# Shaping a minibinder against a Methanobrevibacter adhesin-like protein

The starting design was a 71-residue minibinder that laid its second and third helices across strands and loops of an adhesin-like protein from Methanobrevibacter.

The target, possibly a single domain of that protein: MLISVSCIWAADKVIYYENDTLIQYDSLNFTIPHGYGPLNSSQNETTVVFINEKNETINITVGDKLAKGNHTMFGSHTGYLNKTNSTFTFSYVDSGKNVTVSARSQPIILKVLEG

The starting binder: QVKELYEKVIKLQEEIIEKGKKSGGSKRPIKIAKLYLQFLAANEGKLSEEYLEILYEEAQELLKEVEAALQ

Predicted structure:
């Protein structure tokens, strides 16, 4: 190899920073945990994706239908919490907009909602 | 070095926004570029060269999409 640009890019999933990042997406604030960075691999008009070095993703969707789930309070929001194939999804309304956040764990979603 | 690459990524994202506004195509590239600029600004001096190279390549691909839509 064994050095090619493709191999280098495939191996470099490393995001090195120590602080959480506050971002604004579609006029709503979200907190992105340290170790996650944006990824331009989504083909969806309404979804932004963040990825860490383990290829775990955080997906934030604004404007689509609310996802189905158990109606509950999660953080400061009331909405619908579900788990599918090791991925947690919380869906809620904020400022008249439908929001869906998915991640590997509930604490990660709680962090995102702190924004 | 790393600072020069960081500034190159910033410039590409700004170009994507500028050209995206002129395009009759999807607004997604503008939304993505604005998100990347927020992320880059919040993490100035904290990003590895390896990661900045990924961001640079992603920005070049997104710019190609915007330029293709500009016809």
């Amino acid at each position: 190899m064994l050095i090619s640009v493709s191999c280098i890019w495939a191996a470099d999933k490393v995001i090195y920073y120590e602080n959480d990042t506050l971002i604004q997406y579609d006029s709503l604030n979200f907190t992105i945990p340290h170790g996650y960075g944006p990824l331009n691999s989504s083909q969806n008009e309404t979804t932004v994706v963040f990825i860490n070095e383990k290829n775990e993703t955080i997906n934030i969707t604004v404007g689509d239908k609310l996802a189905k789930g158990n109606h509950t309070m999660f953080g400061s929001h009331t909405g619908y919490l579900n788990k599918t194939n090791s991925t947690f999804t919380f869906s809620y309304v904020d400022s008249g907009k439908n929001v869906t956040v998915s991640a590997r764990s509930q604490p990660i979603i709680l962090k995102v909602l702190e924004g | 070095q790393v600072k020069e690459l960081y500034e190159k990524v910033i410039k590409l994202q700004e170009e994507i926004i500028e050209k995206g506004k002129k395009s009759g195509g999807s607004k997604r590239p503008i939304k993505i570029a604005k998100l990347y600029l927020q992320f880059l600004a919040a993490n100035e001096g904290k990003l590895s060269e390896e990661y900045l190279e990924i961001l640079y390549e992603e920005a070049q691909e997104l710019l190609k999409e915007v330029e293709a839509a500009l016809q």

On helix 2, the binder's L35 and F39 rested on a largely hydrophobic surface, while R28 reached the target loop running from N40 to E45. On helix 3, Y51 lay against target I15. Each round mutated the baseline, meaning the best design so far. All structures and binding effects here were computed, and none was tested by experiment.

## Round 1: F39R

F39R was expected to hurt binding badly. The binder's phenylalanine had nestled among target Y17, T21, G37 and P38, and with arginine the binder could not be placed reliably. This patch probably had little tolerance for a buried charge.

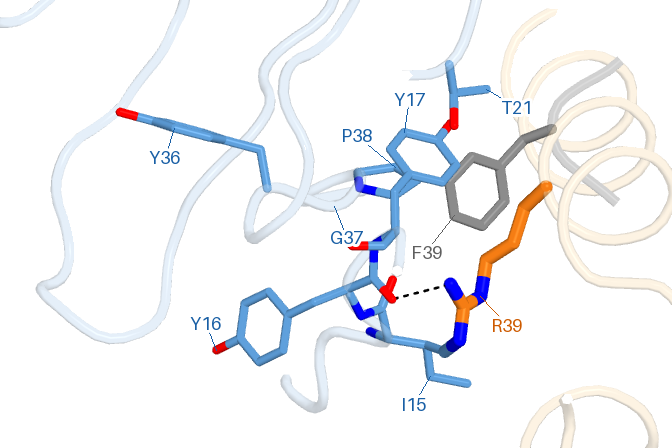
F39R, with the old side chain gray, the new one orange, and target residues including Y17, T21 and P38 blue. Each close-up shows one of several predicted models, with close polar atoms joined by dashes; some don't hold up in repeat predictions, and the text doesn't count them.

## Round 2: F39V

Valine at the same position, F39V, was also expected to hurt severely. Again no dependable binding arrangement emerged. Valine is hydrophobic but short, which suggested that the ring's reach and shape mattered too.

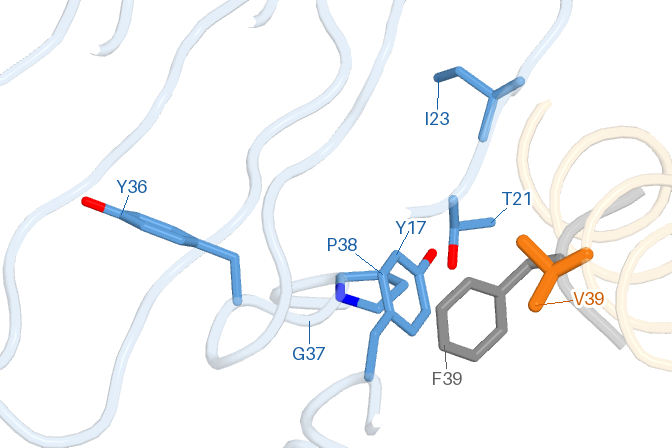
F39V beside target Y17, T21, I23 and P38.

## Round 3: L35W+E50Q

Together, L35W+E50Q were expected to hurt greatly. Binder L35 had fitted against target I23, V48 and F50, whereas E50, on helix 3, only grazed target W9. The variant's placement was uncertain. Crowding by tryptophan seemed plausible, but neither mutation was tried alone.

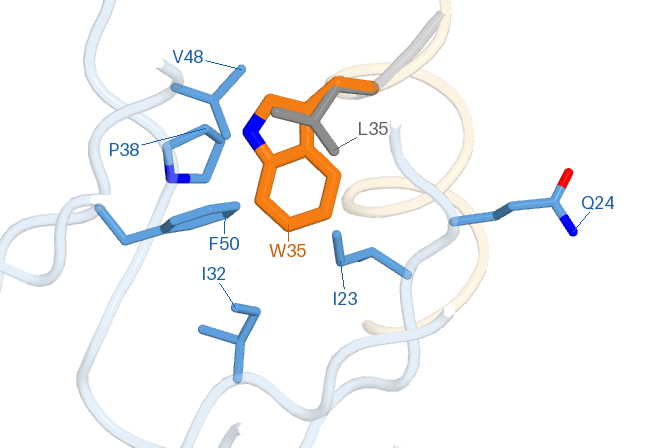
L35W overlaid on the earlier pose, near target I23, V48 and F50.

## Round 4: F39S

The prediction for F39S was that it would hurt. Of the ring's target partners, serine kept only Y17. The binder shifted, its K31 reaching target T47 and V48 while its S26 and R28 let go of target E45. A small polar residue presumably left the hydrophobic patch poorly covered.

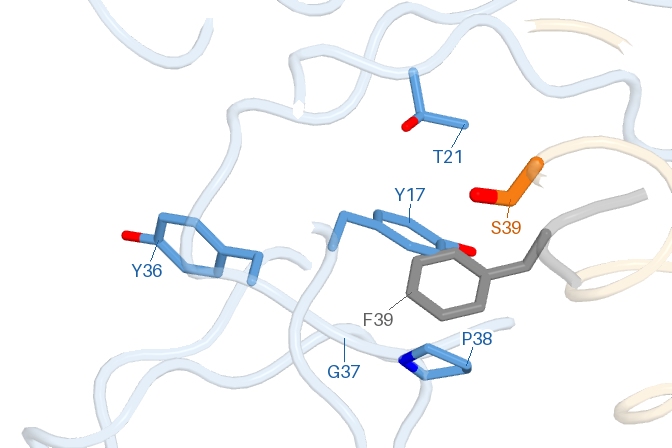
F39S near target Y17, T21 and P38.

## Round 5: E57Q

E57Q, on helix 3, was expected to make little difference. Glutamine gave up glutamate's contact with target W9, and binder Y51 lost its hydrogen bond to the backbone of target P38. Neither seemed essential, and the starting design remained the baseline.

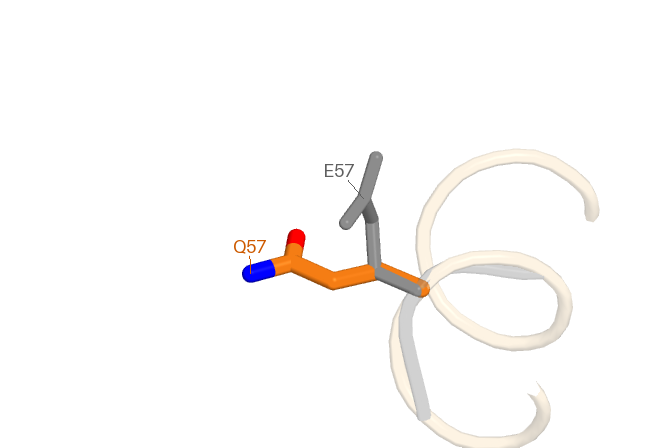
E57Q, with the old binder overlaid on the new pose and no target residue close enough to draw.

## Round 6: L62A

Trimming a helix 3 side chain with L62A was expected to help, and the variant became the baseline. Leucine had only brushed target N40, and alanine made no lasting contact. Binder R28, however, gained packing against target N44 and a hydrogen bond to the T47 backbone, so the benefit may have been indirect.

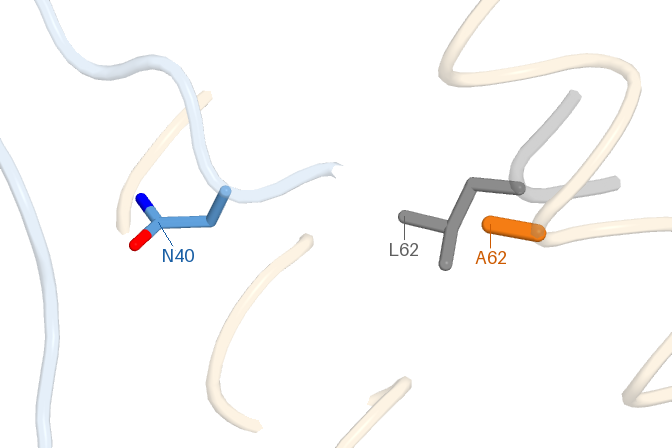
L62A beside target N40.

## Round 7: L47D

L47D, in the loop between helices 2 and 3, was expected to hurt substantially. Leucine had skimmed target Y16 in this baseline, and aspartate skimmed Y17 instead. The binder moved, its R28 losing contacts with target N44 and E45 as its K31 bonded to their backbones. The new charge may have unsettled how the binder sat.

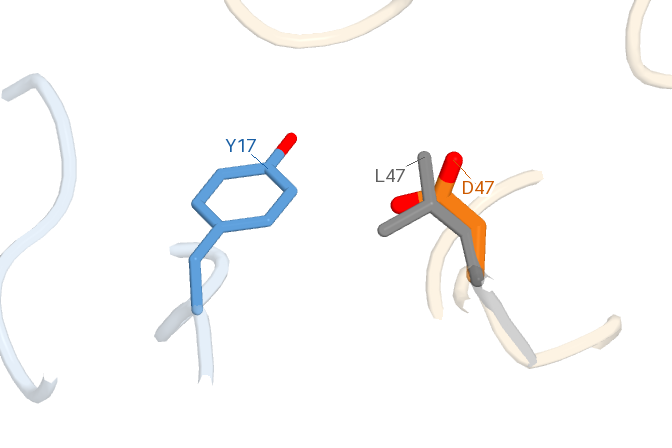
L47D near target Y17, with the old binder overlaid on the new pose.

## Round 8: L47F

An aromatic replacement, L47F, was likewise expected to hurt badly. Phenylalanine found no steady partner, binder R28 stopped packing against target N44, and binder E58 left target L39. Leucine's faint contact explained neither result at this position well; perhaps it supported the binder's own loop.

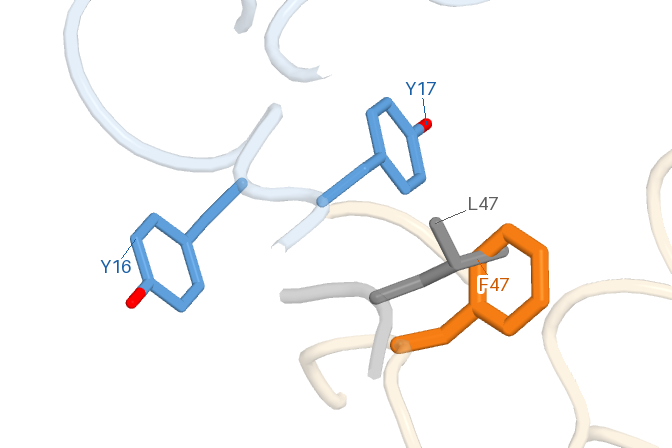
L47F beside target Y16 and Y17.

## Round 9: K31R

On helix 2, K31R was expected to hurt sharply. Lysine had formed a salt bridge with target D26. Arginine instead leaned on target Y25 and hydrogen-bonded to it and to the E45 backbone. The lost bridge may have contributed, though the contacts alone did not explain so large a penalty.

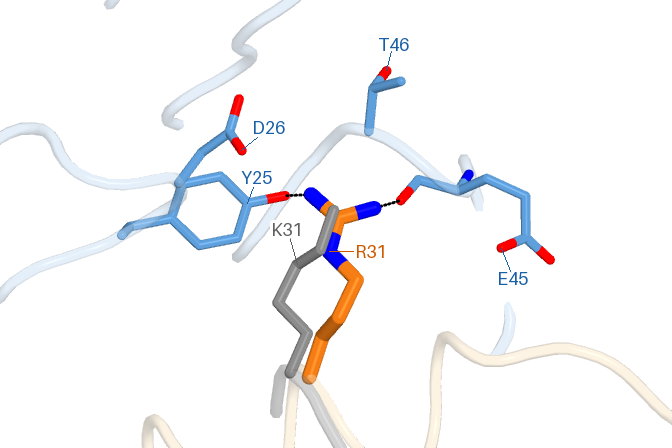
K31R among target Y25, D26 and E45.

## Round 10: Y51R+E58Q

The helix 3 pair Y51R+E58Q was expected to help, and it joined L62A in the baseline. Arginine kept tyrosine's contact with target I15 but released G37 and P38. Binder position 58 left target L39 and N40, its new amide hydrogen-bonding to the backbones of A10 and K13. Unlike glutamate, glutamine can donate hydrogen bonds as well as accept them.

The binder also repositioned: its F39 gained target I23 and I32, while its K31 traded target D26 for the E45 backbone. Fuller burial of the ring may have contributed, but neither mutation could be credited separately.

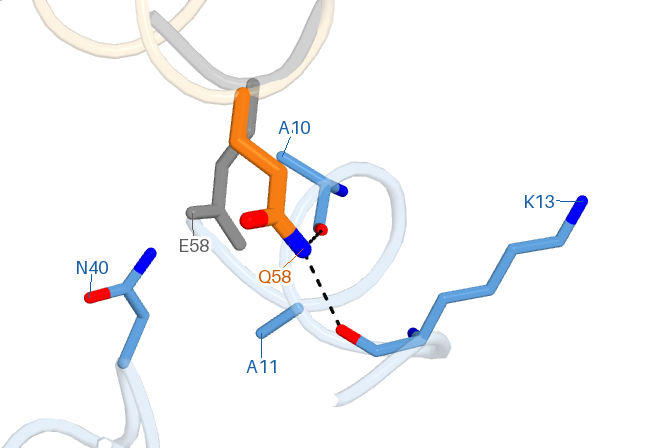
E58Q near target A10, K13 and N40, with the old binder overlaid on the new pose.

## Round 11: K31R

Repeated on the new baseline, K31R was again expected to hurt. Arginine kept lysine's bond to the target E45 backbone, added one to the N44 backbone, and pressed against Y25, E45 and V48. With no salt bridge to lose this time, the contacts left the penalty unexplained.

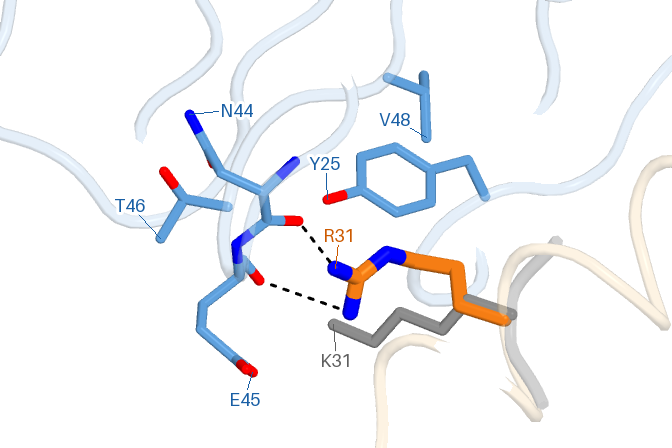
K31R among target Y25, N44, E45 and V48.

## Round 12: I54K

I54K, on helix 3, was expected to hurt. Isoleucine had lain against target K13 and I15, and lysine kept only I15. Binder E61 gained a salt bridge to target K13, but binder Q58 lost target A10. Placing a positive charge near the target's lysine was probably unfavorable.

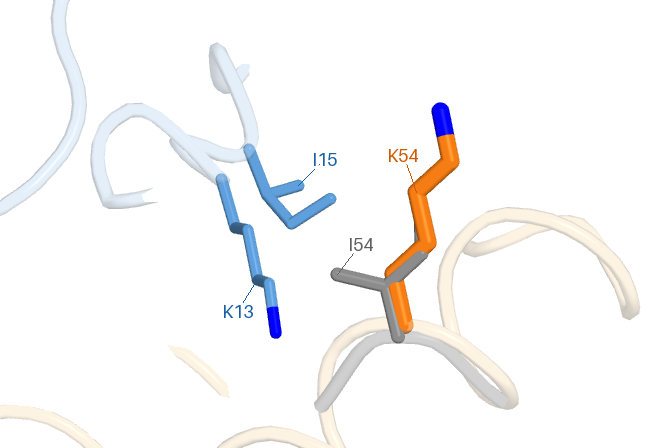
I54K beside target K13 and I15.

## Round 13: L35I

Exchanging leucine for its isomer, L35I, was expected to help, and the mutation was carried forward. The side chain kept target F50 and swapped I23 and V48 for Y25 and P38. Binder Y36 gained a hydrogen bond to the target P38 backbone, and binder R51 a salt bridge to target E18. Branching nearer the backbone apparently suited this surface.

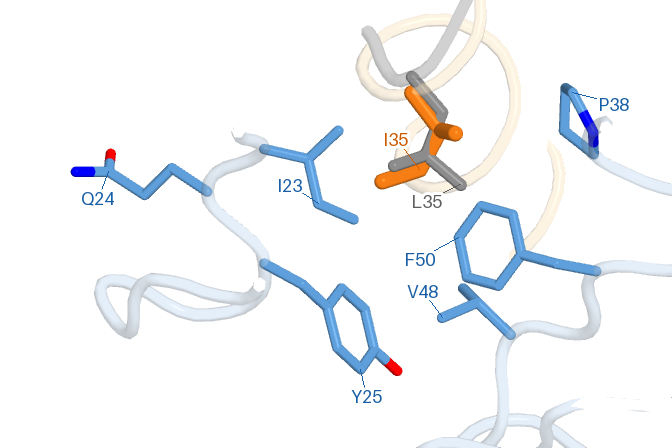
L35I among target I23, Y25, P38, V48 and F50.

## Round 14: R28S+K31D

R28S+K31D was expected to leave binding about the same, and it was not kept. Binder position 28 exchanged its contacts with target S42 and N44 for a backbone hydrogen bond to E45. Position 31 still touched target Y25 but lost its bond to E45. The bonds just gained by binder Y36 and R51 also vanished, so they seemed dispensable here, as did this pair of positive charges.

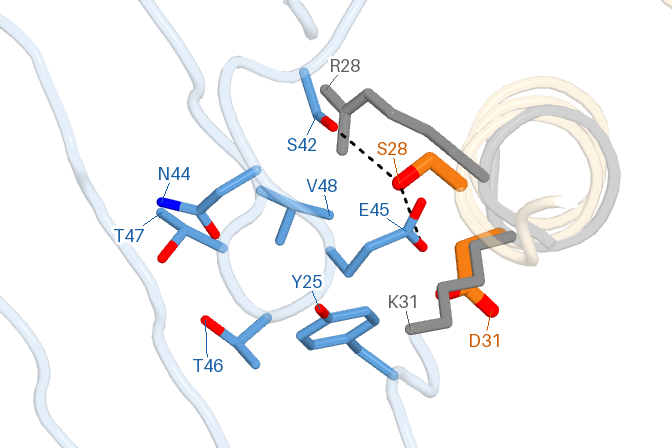
R28S+K31D near target Y25, S42, N44 and E45.

## Round 15: F39Q

F39Q was expected to hurt a great deal. By now the binder's ring touched target Y17, T21, I23, I32, P38 and F50. Glutamine lost I23, I32 and F50, all hydrophobic, suggesting that a polar amide could not fill the ring's place.

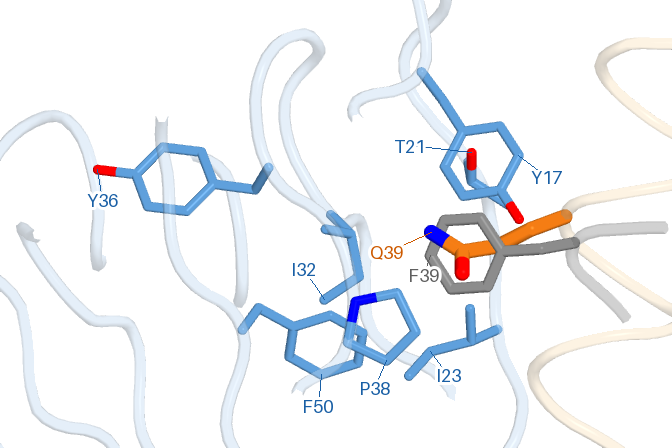
F39Q among target Y17, T21, I23, I32, P38 and F50.

## Round 16: K31I+F39I

The combination K31I+F39I was expected to hurt. Binder I31 retained target Y25 but could not make lysine's hydrogen bond to E45, and binder I39 reached only target Y17 and P38. New hydrogen bonds to target N40 apparently did not compensate. Losing the ring was the likelier cause, although this round did not separate the mutations.

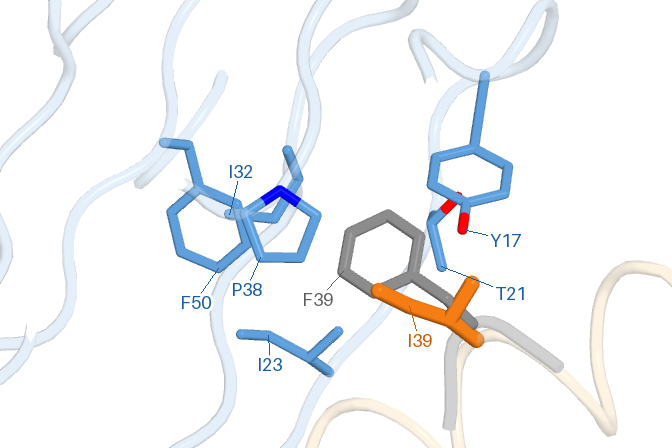
F39I among target Y17, I23, P38 and F50.

## Round 17: I35K

With I35K, the expectation was that binding would be badly hurt. Isoleucine had sat against target Y25, P38 and F50, and the lysine variant had no trustworthy placement. Burying a charge among those rings was probably costly.

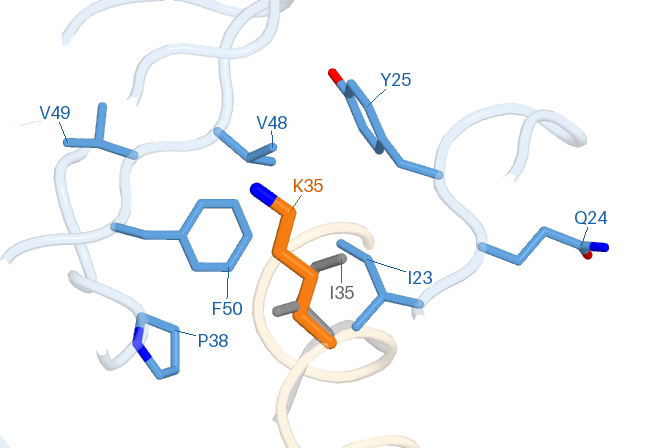
I35K overlaid on the earlier pose, near target Y25, P38 and F50.

## Round 18: L55K

L55K, on helix 3, was expected to hurt severely. Leucine had covered target I15, and with lysine no convincing complex emerged. The charge may have disrupted that hydrophobic contact or the packing of the binder's own helices.

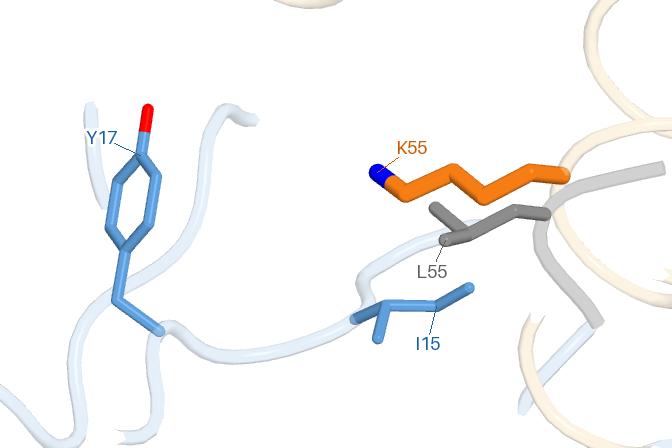
L55K beside target I15 and Y17.

## What the predictions favored

The best design overall came from round 13 and carried L35I+Y51R+E58Q+L62A. It was predicted to bind far better than the start, with a confidently modeled interface.

Its sequence: QVKELYEKVIKLQEEIIEKGKKSGGSKRPIKIAKIYLQFLAANEGKLSEERLEILYEQAQEALKEVEAALQ

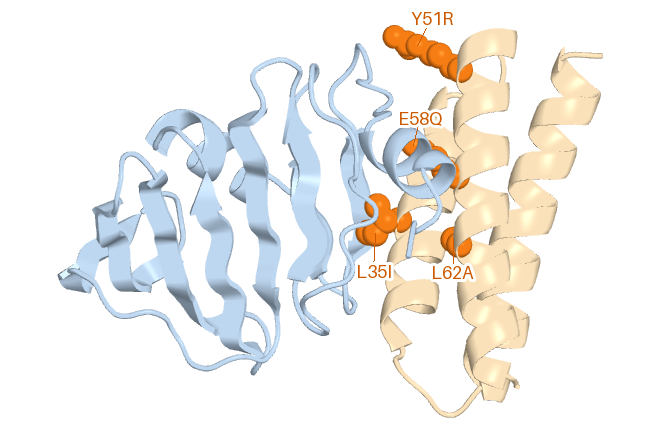
The final complex, with the target pale blue, the binder pale orange, and side chains that differ from the start as orange spheres.

Above all, the predictions favored a hydrophobic center on helix 2. Binder position 39 did best as phenylalanine, spanning target Y17, T21, I23, I32, P38 and F50, and position 35 as isoleucine, against target Y25, P38 and F50. On helix 3, nonpolar I54 and L55 covered target I15, and the connecting loop preferred leucine at 47.

Around that center, the favored design made hydrogen bonds to the target's backbone: binder Y36 to P38, Q38 to Q24, R51 to Y16, and Q58 to A10 and K13. Binder R51 and Q58 were favored as a pair, as was a small alanine at position 62 on the rim. Position 57 tolerated glutamine, and 28 and 31 tolerated a joint change.

The predictions argued against charged residues at binder positions 35, 39, 47, 54 and 55, smaller side chains at 39, phenylalanine at 47 and possibly tryptophan at 35. They also disfavored arginine at 31, even when it touched more of the target.